The binder covers a patch of loops on a DUF5000 domain-containing lipoprotein from Chitinophaga, where aromatic side chains lie among charged and polar ones. Every structure and outcome here reflects a computer's prediction of the interface, and none comes from a laboratory.

Target sequence: MFVRDQYGNYSDTLAGNWVPIYERRLDISKFREVILPGDVPFGWFVYPIPNLWNGTMWHSADKFDGMPMWFTFDMGVVAQLSRISMWQRPNEWLYMQNNVRKFEVWGMATTPPADGSWTGWEKLVEHTLVKPSGLPVGQLSQEDRDKGAEGEHMDVPVSMPKVRYIRIKILRTWTDGGYAANIQEMRFFGNDR

The starting design, a 63-residue minibinder, lays two helices across these loops: MEEIKEQLEIMKRTLVKAQNRLVNMFAPNPPKMSRKDKMTFYGVYFALDFAIEALREEIEELS

Folding the sequences together gives this model.
């Protein structure tokens, strides 16, 4: 179990001979939404992109042609990312409905193409959520609840480029053939010095 | 007796089931829908969402 401060700073010298790397939670006050052609709109009334970092939920509008869907935001700084964290909508929605089951995080260091194309974007991570219990959708064990509260934590390979703009590409939700998605929170950690 | 809290739990579970049915109604083969029908579907989805959250909050307060 790791203890993290509000900026995400911690020592990573847990295994003796490891070379320490600097990381901190990136400053969310610099984050801004970006709207590009082809991006999925947010849920009409209450669930815009900034909710990913303000402790509420992002929820897409319906995209009835299904997955994939994606959206974009600006971290406001160029950073060498080291970790990305993601949480599902908790409680009655955990591992079900519009919660994300498989997604990719893409980045680029410069202003994205205004036409919304994927030119210049680099895939940083790909992640599939695994429900610990394997129980049918709608049933939860305590292990499932604990994993949901812990969140999903993904290392970013050191070979990845520095990035500023992020695109989240959603491939699956917990509804097979789904047409909408939600994410409770995401956090980004790295070196922005 | 926690009879009121039990009734709110039952109502919440019922609304969650209804919301799940609504979500699954169109997956994976959604029908073509007019703009008006999409607005109605979307409105019903989020009305259920807000009701579930409100029930959740009330149940917590009674605990």
């Amino acid at each position: 179990m790791f203890v993290r401060d509000q900026y995400g700073n911690y020592s990573d010298t847990l295994a003796g001979n490891w070379v320490p790397i600097y990381e901190r939670r990136l400053d969310i006050s610099k984050f801004r939404e970006v709207i590009l052609p082809g991006d999925v709109p947010f849920g009409w009334f209450v669930y815009p992109i900034p909710n990913l970092w303000n402790g509420t939920m992002w929820h897409s509008a319906d995209k009835f042609d299904g997955m994939p869907m994606w959206f974009t935001f600006d971290m406001g700084v160029v950073a060498q990312l080291s970790r990305i964290s993601m949480w599902q909508r908790p409680n009655e929605w955990l591992y079900m409905q519009n919660n994300v089951r498989k997604f990719e995080v893409w980045g680029m260091a410069t202003t994205p193409p205004a036409d919304g194309s994927w030119t210049g974007w680099e895939k940083l991570v790909e992640h599939t959520l695994v429900k610990p219990s394997g129980l049918p959708v709608g049933q939860l064990s305590q292990e499932d609840r604990d994993k949901g509260a812990e969140g999903e934590h993904m290392d970013v390979p050191v070979s990845m480029p520095k990035v500023r703009y992020i695109r989240i590409k959603i491939l699956r939700t917990w509804t097979d053939g789904g047409y909408a998605a939600n994410i409770q929170e995401m956090r980004f950690f790295g070196n922005d010095r | 007796m926690e009879e009121i809290k039990e009734q709110l739990e039952i109502m919440k579970r019922t609304l969650v089931k209804a919301q799940n049915r609504l979500v699954n109604m169109f997956a994976p083969n959604p029908p073509k829908m007019s703009r008006k029908d999409k607005m109605t579907f979307y409105g019903v989805y989020f009305a259920l969402d807000f009701a579930i959250e409100a029930l959740r909050e009330e149940i917590e307060e009674l605990s």

Each mutant is made from the incumbent, the best design so far, and its changes are carried forward only if it does better.

The first mutant is R21E/V23N, in helix 1. R21 has no lasting target contact, while V23 rests against target Q97 and T175 and makes a backbone hydrogen bond with Y179. Predicted binding is essentially unaffected. E21 stays free, and N23 keeps target Q97 while hydrogen-bonding to N98 and T175, so new polar contacts may offset those lost.

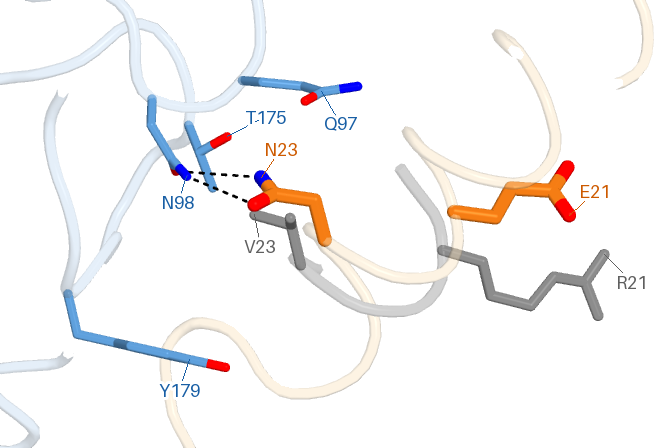
R21E/V23N near target Q97, N98, T175 and Y179, with old side chains gray, new ones orange and target residues blue. These views use one predicted model apiece and draw its polar contacts as dashes; the text counts only contacts that most of the models share.

D49E/I52Y changes helix 2, where D49 hydrogen-bonds to target Y47 and forms a salt bridge with R89, and I52 touches target W93. The computed verdict is worsened binding. The mutant cannot be placed reliably, leaving neither larger side chain singled out.

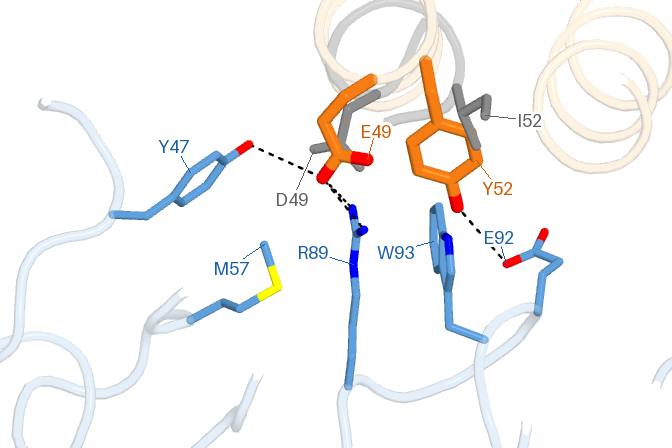
D49E/I52Y near target Y47, R89 and W93.

A27P/M33F replaces residues that lean on target Y179 and F64, respectively. Introduced into this binder, the pair is a predicted setback. No dependable binding arrangement emerges. Proline may distort helix 1, though its effect is not isolated.

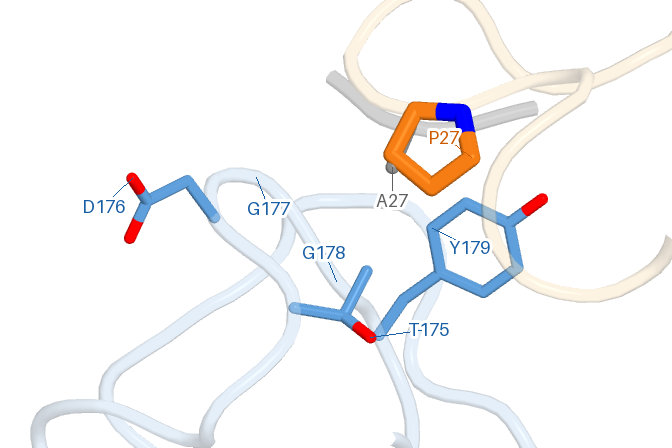
A27P beside target T175 through Y179.

A27V/M33F/D49Y alters the same two positions, plus the partner of target Y47 and R89. In the modelled complex, this combination reduces affinity. The binder sits differently, with V27 on target T56, F33 on target F45, and Y49 on target E33 and I35. Losing the aspartate's salt bridge may help dislodge it.

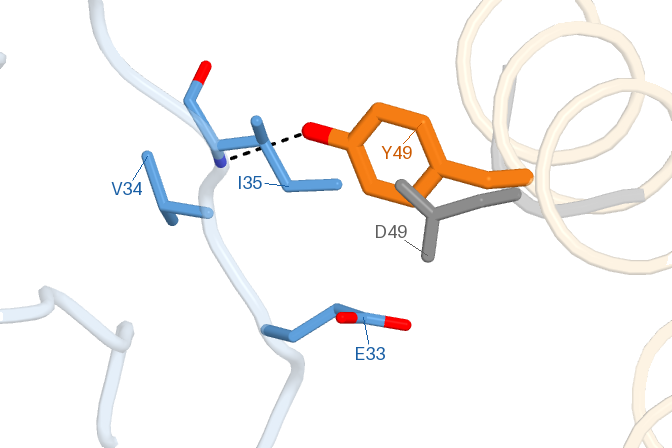
D49Y near target E33, V34 and I35, with the old binder overlaid on the new pose.

P30I replaces a helix 1 proline lying against target F64. Affinity is estimated to be lower than the incumbent's. I30 meets target Y179 instead, and binder F26 loses its contact there, suggesting that the branched side chain disturbs neighboring packing.

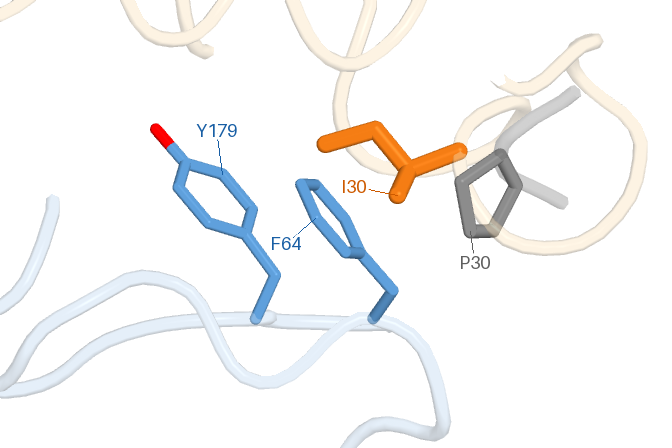
P30I with target F64 and Y179.

Q19E/Y42L spans both helices. Q19 hydrogen-bonds to target W93 and Q97, and Y42 nestles against target W44, A61 and D62. Predicted binding is greatly diminished, with no trustworthy placement. The added charge, the missing ring or both could be responsible.

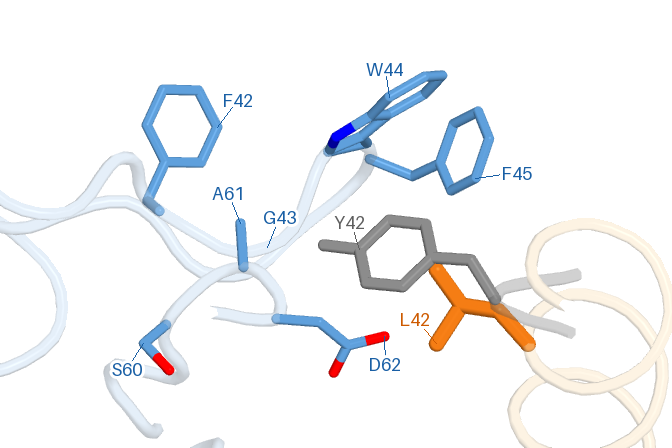
Y42L near target W44, A61 and D62, with the mutant overlaid on the earlier pose.

N20D puts a charge where helix 1 touches target M96 and Q97. The verdict on predicted binding is steady. D20 keeps both contacts, probably because it resembles asparagine in shape, although binder Q19 loses its hydrogen bond to target Q97.

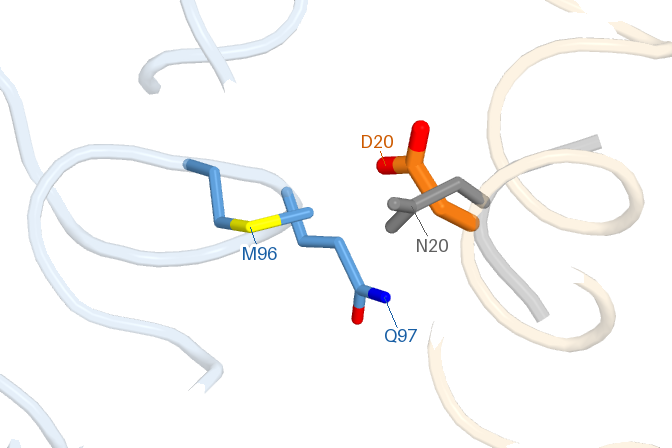
N20D with target M96 and Q97.

F41W/F50M alters helix 2, where F41 contacts target D62 and Y179 and F50 only grazes target Y47. The pair is computed to be neutral for binding. Neither new residue holds a contact, but binder F46 now reaches target W44, perhaps compensating.

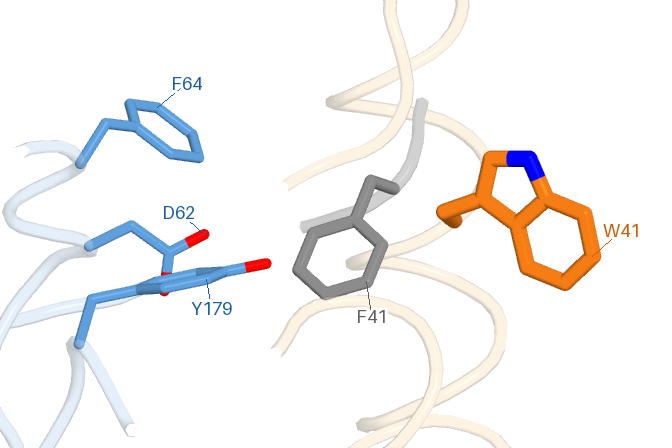
F41W near target D62, F64 and Y179.

A27Y/R56T changes the alanine on target Y179 and a helix 2 arginine that hydrogen-bonds to target N91 and pairs with E92. In the modelled complex, affinity falls sharply. The binder's position is uncertain. Tyrosine may be too bulky for the alanine's space, but R56T could also contribute.

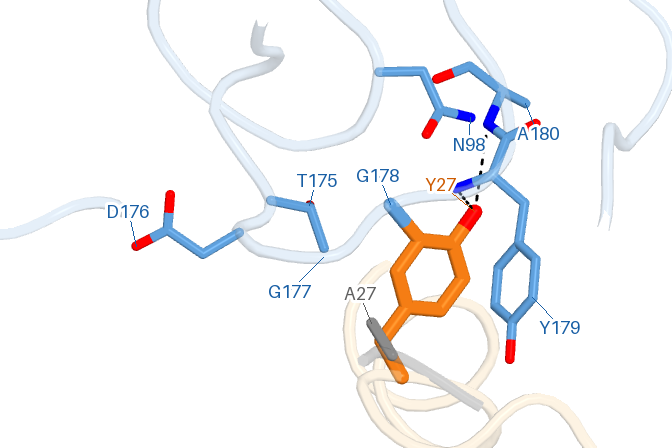
A27Y near target N98 and T175 through A180.

E6K reverses a charge at a helix 1 position with no regular target partner. Estimated affinity is close to the incumbent's. K6 finds no partner either, which probably explains the indifference.

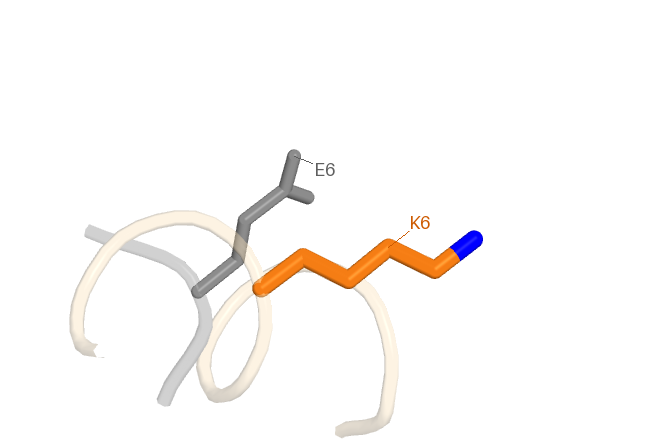
E6K, with no target residue near enough to draw.

D49N removes the charge facing target Y47 and R89. Predicted binding is diminished. N49 hydrogen-bonds to target R89, but the salt bridge and the bond to Y47 disappear. Because asparagine is nearly the same size as aspartate, the charge itself appears to matter.

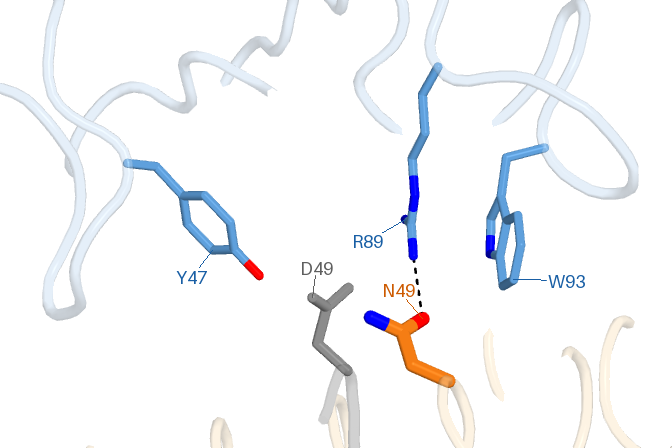
D49N with target Y47, R89 and W93.

P30E puts an acid in place of the proline on target F64. The computed verdict is weaker binding, and no clear pose emerges. Repulsion from nearby target D62 and D65 is a plausible cause.

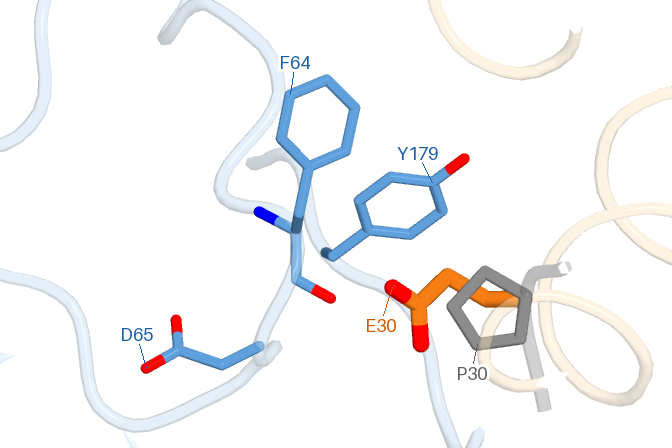
P30E near target F64, D65 and Y179.

R21E/F26Y/R56I changes the unengaged R21, the helix 1 ring on target Y179, and the arginine bound to target N91 and E92. Together they are a large predicted improvement, and this mutant replaces the starting design as incumbent. E21 remains free, Y26 stays on target Y179, and I56 fits against target N91, E92 and W93. Nonpolar packing may suit that spot better than a salt bridge, but no change can be credited alone.

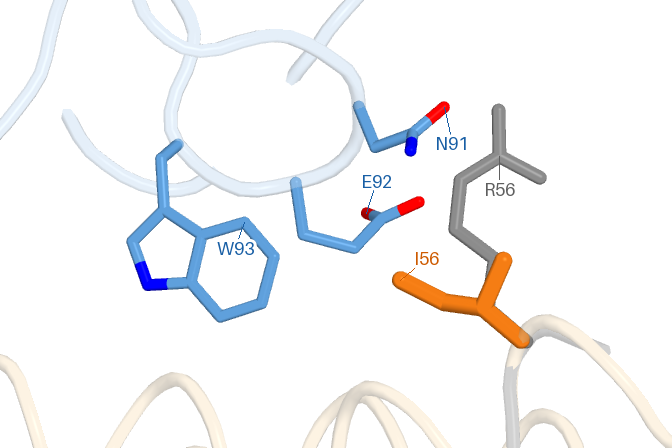
R56I with target N91, E92 and W93, with the old binder overlaid on the new pose.

I52M swaps the helix 2 isoleucine on target W93 for a longer, more flexible residue. The change is modelled as affinity-reducing. M52 keeps target W93 and adds E92, while binder Y42 loses target F45, so the local contacts offer no clear explanation.

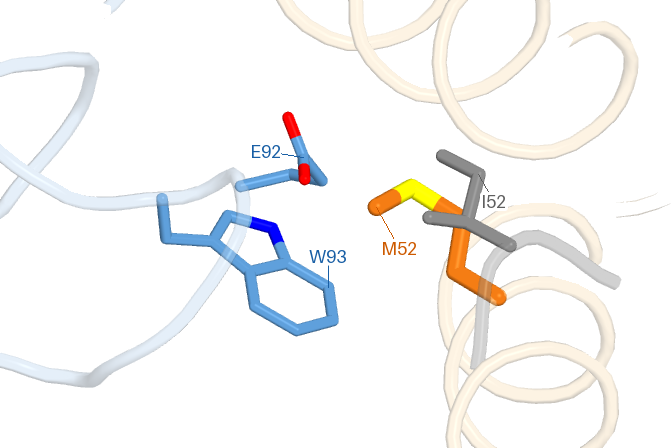
I52M with target E92 and W93.

Y42F removes the hydroxyl from a tyrosine that, in the incumbent, hydrogen-bonds to target W44 and D62 and lies against W44 and F45. Affinity is estimated to be lower. F42 retains only target F45, suggesting that the hydroxyl's bonds help seat the ring.

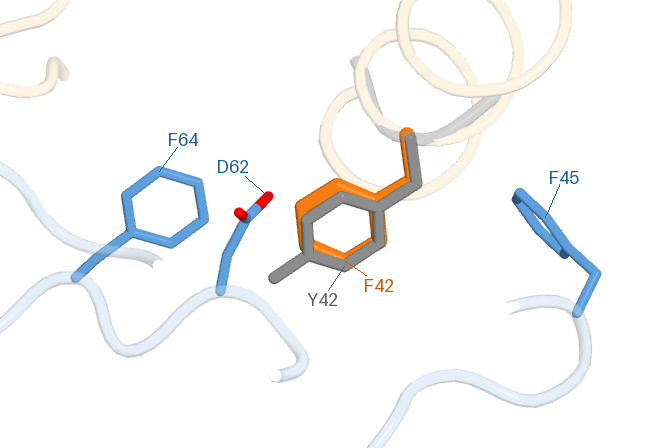
Y42F near target F45, D62 and F64, with the old binder overlaid on the new pose.

P30R/P31K replaces adjacent helix 1 prolines, the first now touching target F64 and Y179, the second lacking a stable contact. Predicted binding is enhanced, and both changes join the incumbent. R30 keeps that packing, forms a salt bridge with target D62 and hydrogen-bonds to the target backbone at K63 and F64. K31 also lies on target F64. Long, positive side chains probably suit this loop's mix of acids, backbone carbonyls and an aromatic ring, though their separate contributions are unknown.

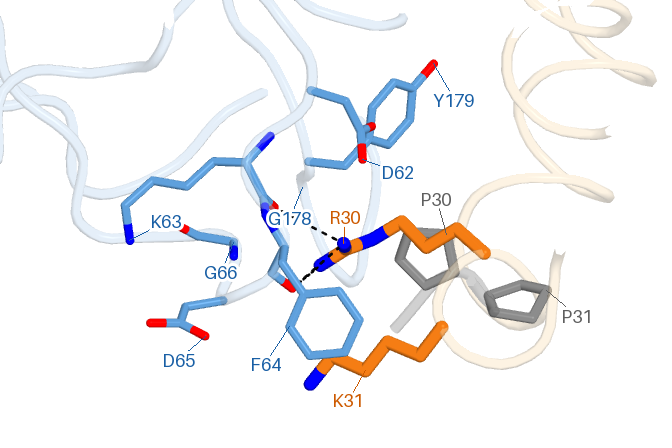
P30R/P31K beside target D62 through G66 and Y179.

R13Q changes a helix 1 arginine with no persistent target contact. The computed verdict is improved binding, making this the incumbent. Q13 hydrogen-bonds to target E92, perhaps because the shorter side chain fits the distance better. The gain comes even though binder R30 loses its salt bridge to target D62.

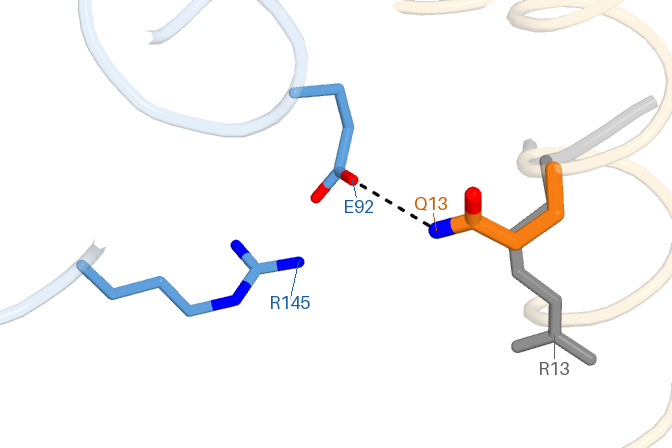
R13Q with target E92 and R145.

V16I/R30V alters the helix 1 valine on target E92 and M96, and the arginine that bonds to target F64's backbone and touches Y179. The pair is a large predicted setback. I16 keeps the same partners, while V30 touches target F64 and Y179 without the hydrogen bond. Binder K31 loses target F64, and binder V23 and F41 lose target Y179. Given P30I, position 30 is the likelier cause, but V16I cannot be excluded.

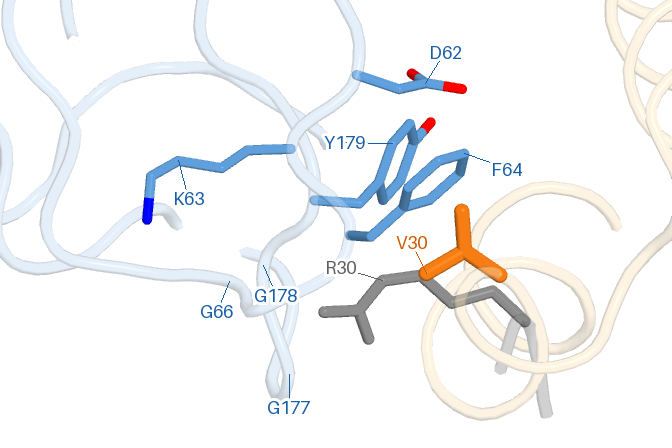
R30V near target D62, F64 and Y179.

The best design overall carries R13Q/R21E/F26Y/P30R/P31K/R56I. It is predicted to bind far better than the start, with a confidently modelled interface.

Final sequence: MEEIKEQLEIMKQTLVKAQNELVNMYAPNRKKMSRKDKMTFYGVYFALDFAIEALIEEIEELS

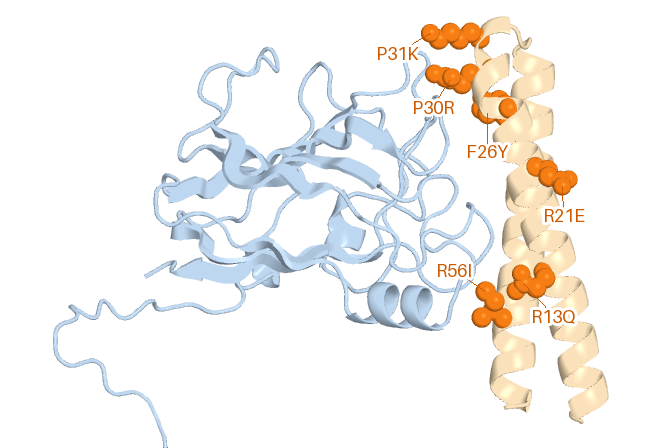
The final complex, with the target pale blue, the binder pale orange and side chains that differ from the start as orange spheres.

Against this target, the predictions favor packing on its aromatic residues, supported by well-placed polar bonds. On helix 2, that means isoleucines at 52 and 56 against target W93, aspartate at 49 for target R89, and tyrosine at 42 for target W44 and D62. On helix 1, they favor lysine at 12 and glutamine at 13 for target E92, and retain glutamine at 19 for target W93 and Q97. An aromatic residue at 26 and a small one at 27 cover target Y179, while long, basic residues at 30 and 31 engage the target's F64 loop.

Binder positions 6, 20, 21, 23, 41 and 50 tolerate the changes tried. The predictions argue against neutralizing binder D49, removing the hydroxyl of Y42, using methionine at 52, or placing an acid or a branched nonpolar residue at 30. Replacing binder A27 also looks risky, though that evidence comes only from combined changes.